The site on this DUF6194 domain-containing protein from Lysobacter posed a mixed chemical problem: aromatic and methionine side chains, mostly on loops, lay among arginines, a lysine and several acids. A binder had to cover the greasy surface while accommodating those charges. All structures and binding outcomes here were computed from modeled complexes, not measured.

Target sequence: MDPIDPGAEAMTQQQVIDGIVAAFDSVEAVESAQSEGGSDCFFFFGAERHFPFATVVTRDNEFDHLSRLDRDGVFRLNLGLSKPGYAAVFETAQDEAWDYTALDRLMPHPMYARMHWVSVLNPSRLTFERLQPLLAEAYELAQRQAARRPSSERH

Starting binder, a 65-residue minibinder: RRILEILDDANLSPSDRRHLEFMMAFLAEWIDRRESGDDDFDPEDAEDLREFAASFEEIIERLLQ

Structure prediction before any mutation:
């Protein structure tokens, strides 16, 4: 079966990073060291860096290797959804056997699906545009979590 | 805590160590959500947190072997 948009090009990792940073007012994108031949990127609401609402990862490790990120140019965008948002994404595919190596497909996160994280490898621009409501949800969750923190600041 | 010593003593690649550090951060964030009484944190979320914590503990036990 052909893709919905067979002419769509995959975005580069930098294009995805730039797109996320540009989409929201208070995103801090933190790149990890390139000691492994590539860099991961963690996206936070605000400068406090409590917990990322999205990540881009570029390498397999012993605990997270089902996506085969050892392929040239392959990266995985991950984002954390609300429970209702996660359920809505997979309403018709909840028992499906997923191919975690597939590119440009929204799927459960191989490791964090039960915490409502989802993944897409090498998204096309069209797929990334379709992800914008989900990215907004992840960002808003991070905003709510930041707003709940006790403040010790004075008047 | 002893977990950080276990990670230091294990012969982990940088990518493996970062993954486990992210799992620790994930646990801390979700525990904080439970402890602060977040209305969006229902009993099923608590069950998922317990199962995630158990998975992390299993990994740590393996590293101790």

The binder's second helix lay along the target's nonpolar residues, while acids in the following loop and third helix faced basic ones. The best design at each point, initially this one, is called the parent. Substitutions always refer to the binder.

Trial 1 combined L20F, F22M and E44Q. L20 had touched target F63, F22 had nestled among target F51, P52, Y112 and W117, and E44 had paired with target K83. According to the model, the set likely diminished binding. The variant could not be placed reliably. Losing a ring or a charge might have mattered, but the substitutions could not be separated.

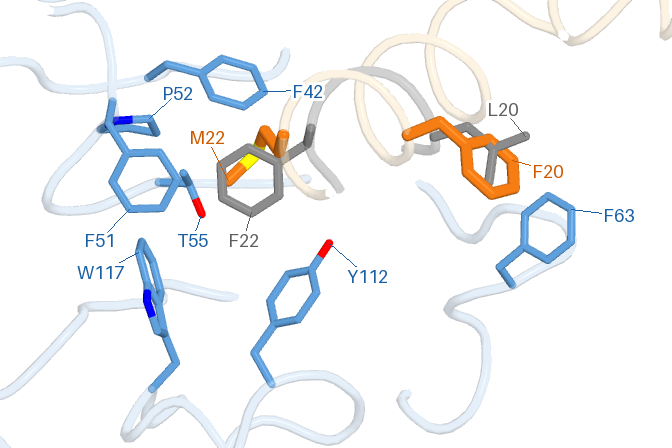
F22M and L20F near target F51, P52, F63, Y112 and W117, with old side chains gray, new ones orange and target residues blue. Throughout, dashed lines are the polar contacts of just the one model drawn; the description keeps to bonds found in a majority of the models.

Trial 2 made D16K and W30M. D16 had hydrogen-bonded to the backbone of target E62, close to that residue's like charge, and touched target F63; W30 had rested on target M115 and H116. Predicted affinity trailed the parent's. No dependable pose emerged, leaving it unclear why an apparently complementary lysine had not sufficed.

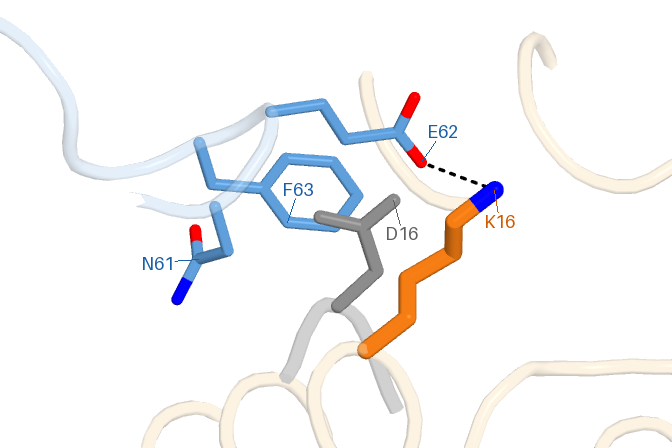
D16K beside target N61, E62 and F63.

Trial 3 tested D16F, D38E and F52V. D16 had bordered target E62 and F63, D38 had formed a salt bridge with target R148, and F52 had leaned on target Y112 and M115. For predicted binding, this was a large step backward. The binding mode was uncertain, so no new contacts could explain it.

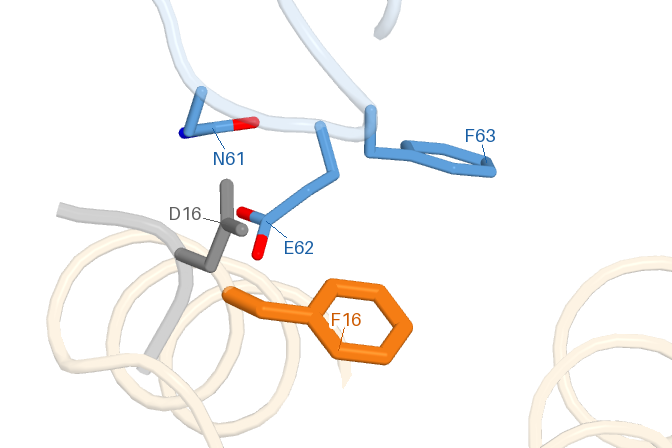
D16F with target N61, E62 and F63.

Trial 4 joined L20F, F26Y and E29M. L20 had met target F63, F26 had contacted target F51, Y112, M115 and W117, and E29 had lain against target F51. The modeled interaction was weaker than the parent's. Again the placement was unreliable; crowding by the larger rings was only a possibility.

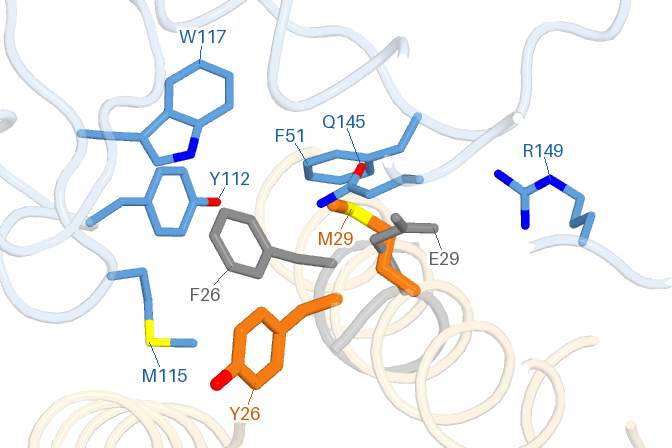
F26Y and E29M laid onto the earlier design's pose, near target F51, Y112, M115, W117 and R149.

Trial 5 made D48N alone, at a third-helix aspartate that had formed a salt bridge with target R114. The model indicated that it likely enhanced binding greatly, and the variant became the parent. N48 lay against R114 and hydrogen-bonded to its backbone, while binder R18 gained a salt bridge with target D40. An amide can donate hydrogen bonds where a carboxylate cannot, which may have suited this backbone. Binder E51 was also available to balance the arginine.

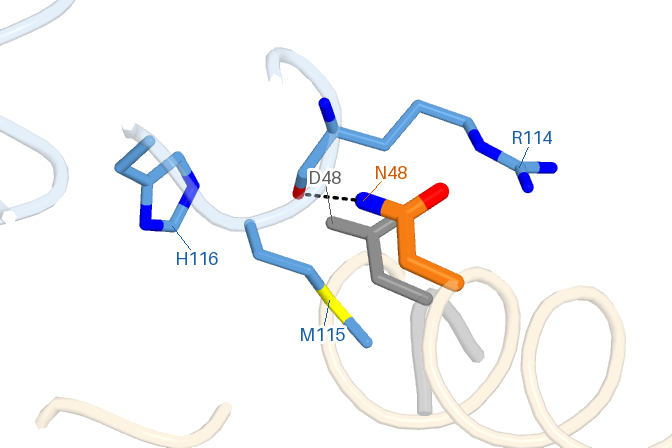
D48N beside target R114, M115 and H116.

Trial 6 paired F26T with S55E. F26 had reached target F51, Y112, M115 and W117, whereas S55 had lacked a steady partner. Predicted affinity exceeded the parent's, and both substitutions were carried forward. T26 retained only F51 and M115, E55 formed a salt bridge with target R114, and binder H19 gained contact with Y112. The new ion pair or a roomier fit could have helped; neither was tested alone.

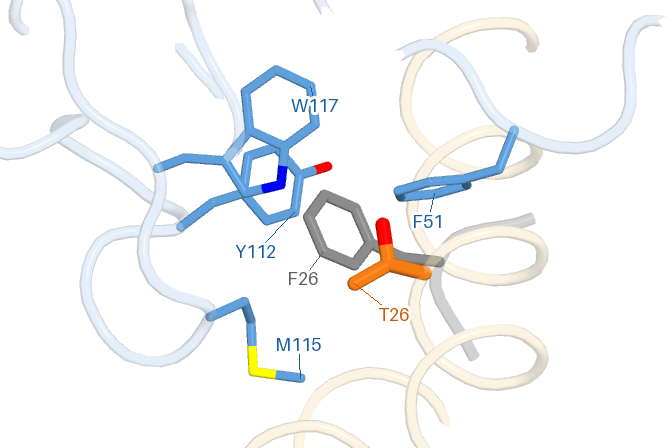
F26T among target F51, Y112, M115 and W117.

Trial 7 made D45G, at a helical aspartate that had paired with target K83. In the prediction, binding took a step backward. G45 held no lasting contact, and binder W30 lost target H116 while gaining target F51. Glycine's flexibility may have loosened the third helix, adding to any cost of the missing charge.

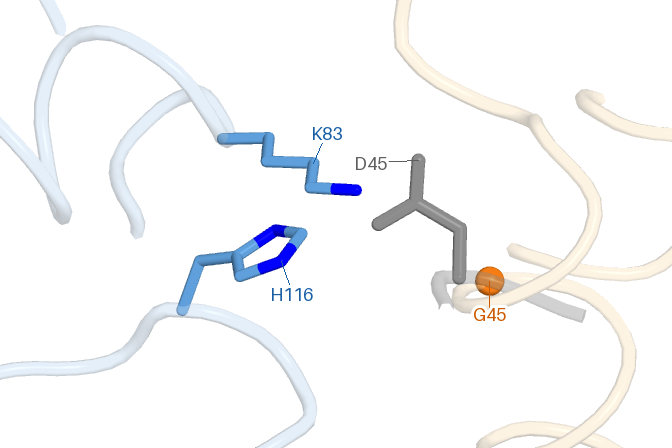
D45G with target K83 and H116.

Trial 8 combined H19L, M23F and T26Q. H19 had touched target N61, F63 and Y112, hydrogen-bonding to the last; M23 had met Y112, and T26 target F51 and M115. The computed interaction was much weaker than the parent's. L19 lost Y112, F23 added target M111, and Q26 exchanged M115 for a hydrogen bond to target W117. Binder D16 lost its hold on target E62 and F63, suggesting that the new side chains had displaced this end of the helix.

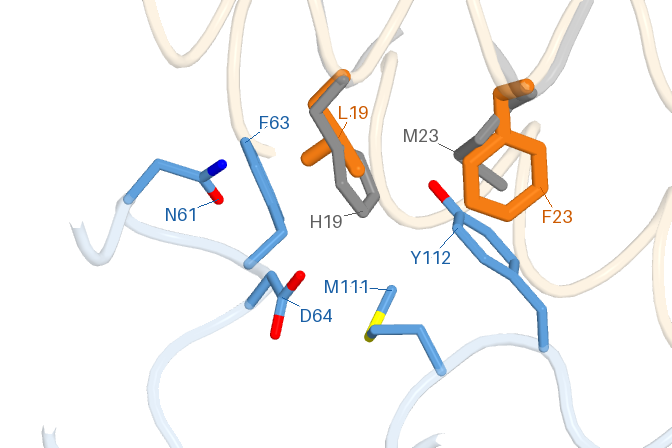
H19L and M23F near target N61, F63, M111 and Y112.

Trial 9 introduced S15D, D16S and D45S. S15 had only grazed target R59, D60 and N61; D16 had bonded to the backbone of target E62 despite their like charges; D45 had paired with target K83. By the model's account, the set likely enhanced binding, and it became the parent. D15 formed a salt bridge with R59, S16 kept the backbone bond without the charge, and S45 merely brushed K83. Better charge matching near R59 and E62 was a plausible cause, though no substitution was isolated. The salt bridge from position 45 was evidently dispensable in this combination.

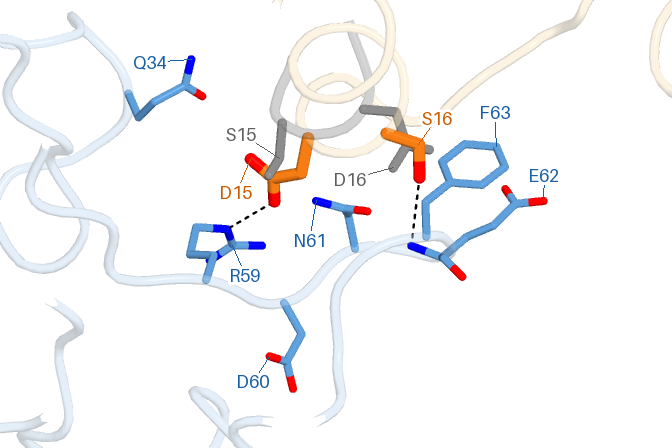
D16S and S15D near target R59, D60, N61, E62 and F63.

Trial 10 made E29V and W30F. E29 had touched target F51 and paired with target R149, while W30 had covered target M115 and H116. Predicted affinity fell far short of the parent's. V29 kept only F51 and F30 only M115, and nearby binder residues lost contacts with target Q145 and R148. Removing the acid and shrinking the ring probably loosened the hold on that target helix.

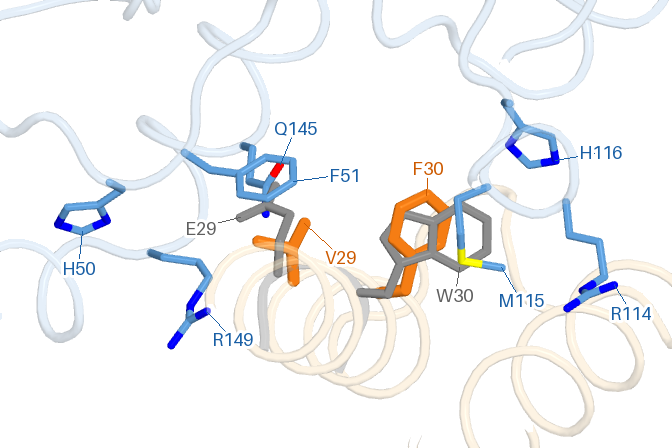
E29V and W30F with target F51, M115, H116, Q145 and R149.

Trial 11 tested E51P, where the glutamate had lain against target R114 in a salt bridge. This was a major setback for predicted binding, and no trustworthy pose was obtained. Proline lacks both the charge and a backbone amide hydrogen, so it may have disrupted the helix as well as the ion pair.

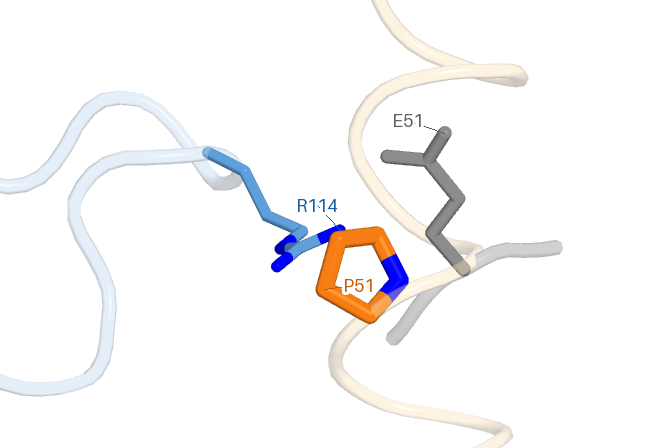
E51P laid onto the earlier design's pose, beside target R114.

Trial 12 made F22M by itself. The phenylalanine had sat among target F51, P52, Y112 and W117. The resulting interaction was predicted to be far weaker than the parent's. M22 retained F51 and P52 but lost Y112 and W117, and distant contacts with target R148 also disappeared. A flexible chain apparently could not replace a broad ring in this aromatic pocket, which may also have contributed in trial 1.

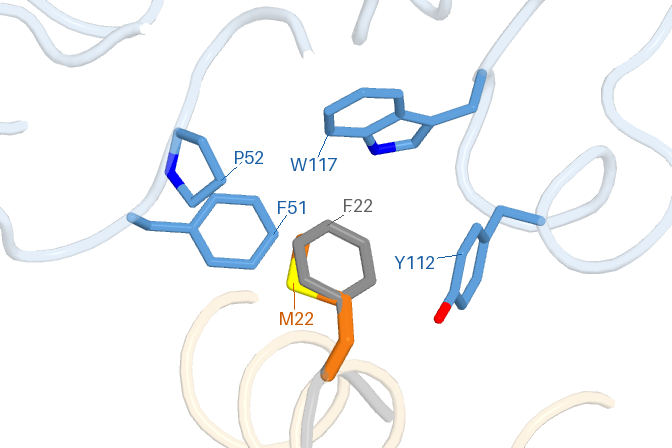
F22M among target F51, P52, Y112 and W117.

Trial 13 paired T26L with W30F. T26 had touched target F51 and M115, and W30 target M115 and H116. The model suggested that the pair likely reduced binding. L26 additionally reached target Y112 and W117, but F30 lost H116, and binder E29 lost its salt bridge with target R149. The extra nonpolar contact seemingly did not offset those losses.

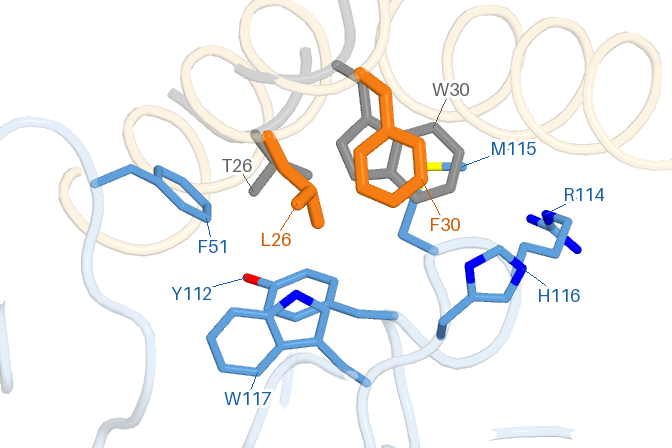
T26L and W30F near target F51, Y112, M115, H116 and W117.

Trial 14 combined P14D, E29V and W30F. P14 had lacked a stable partner, E29 had engaged target F51 and R149, and W30 target M115 and H116. Computed affinity lagged far behind the parent's. D14 found no steady partner either, the contacts with R149 and H116 vanished, and binder D32 also lost R149. The resemblance to trial 10 implicated the shared pair.

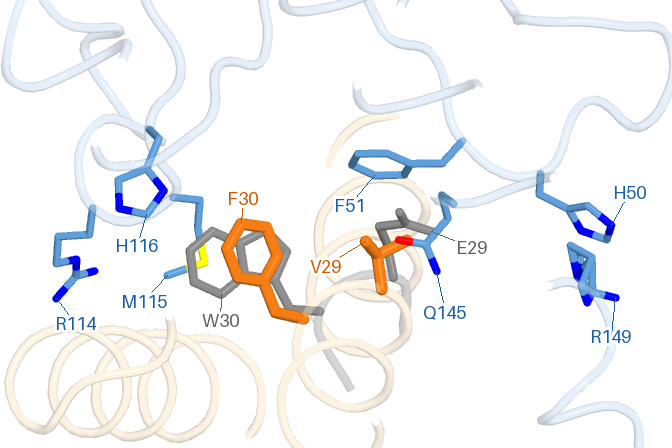
E29V and W30F beside target F51, M115, H116 and R149.

Trial 15 made D9A and W30F. D9, in the first helix, had made no persistent target contact; W30 had lain on target M115 and H116. Predicted binding moved a step backward. A9 remained uninvolved and F30 again lost H116, pointing to the smaller ring, although an indirect effect of D9A was not excluded. The larger drops in trials 10 and 14 suggested an additional cost from E29V.

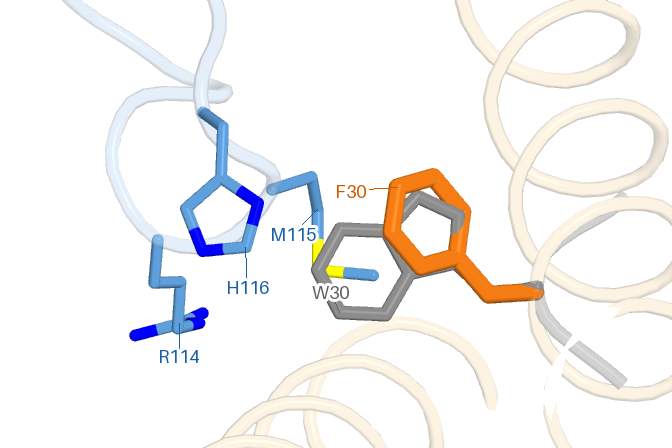
W30F with target R114, M115 and H116.

Trial 16 tested T26L and F52L. T26 had contacted target F51 and M115, and binder F52 target Y112, R114 and M115. The modeled interaction roughly matched the parent's, and the parent was kept. L26 added Y112, while L52 gave up R114. Either both leucines were tolerated or their effects canceled; both readings fit W30F being the liability in trial 13.

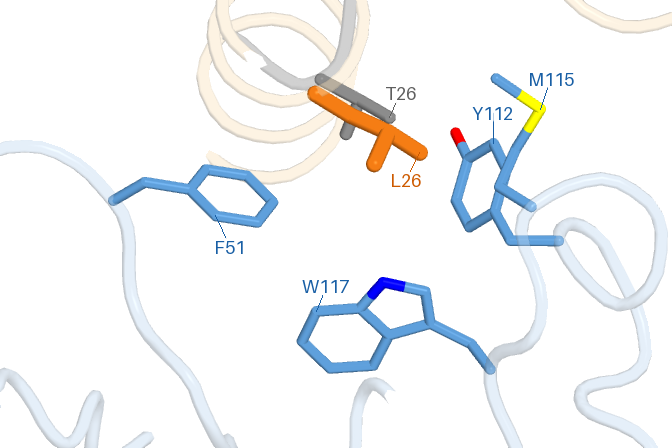
T26L among target F51, Y112, M115 and W117.

The best design overall came from trial 9 and carried S15D, D16S, F26T, D45S, D48N and S55E. It was predicted to bind far better than the starting design, with a confidently modeled interface.

Final sequence: RRILEILDDANLSPDSRRHLEFMMATLAEWIDRRESGDDDFDPESAENLREFAAEFEEIIERLLQ

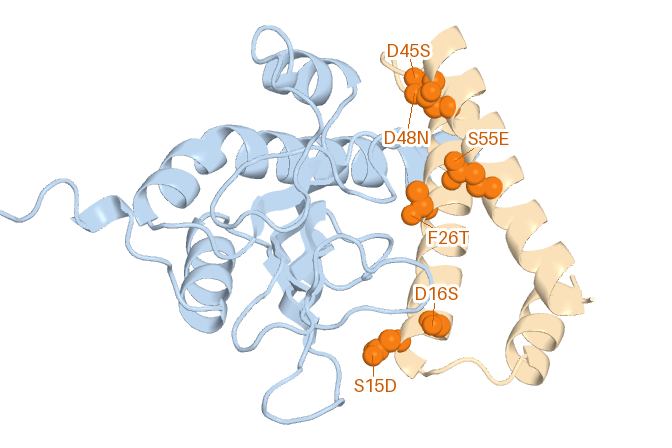
The whole final complex, with the target pale blue, the binder pale orange and side chains that differ from the start as orange spheres.

The predictions favored an aromatic core on the binder's second helix: phenylalanine at 22 against target F51, P52, Y112 and W117, and probably tryptophan at 30 across target M115 and H116. Binder H19, L20, M23, F52 and I59 extended that cover over target F63 and Y112, while threonine sufficed at 26.

Around the core, the favored design matched binder acids to target bases: 15 to R59, 29 and 32 to R149, 38 to R148, 42 and 44 to K83, and 51 and 55 to R114, though most pairs were not tested singly. Neutral polar side chains suited the backbone contacts, with serine at 16 beside target E62 and, most clearly, asparagine at 48 beside target R114. The predictions argued against smaller replacements for the aromatics at 22 and 30, against valine in place of the acid at 29, and against glycine at 45 or proline at 51 within the third helix.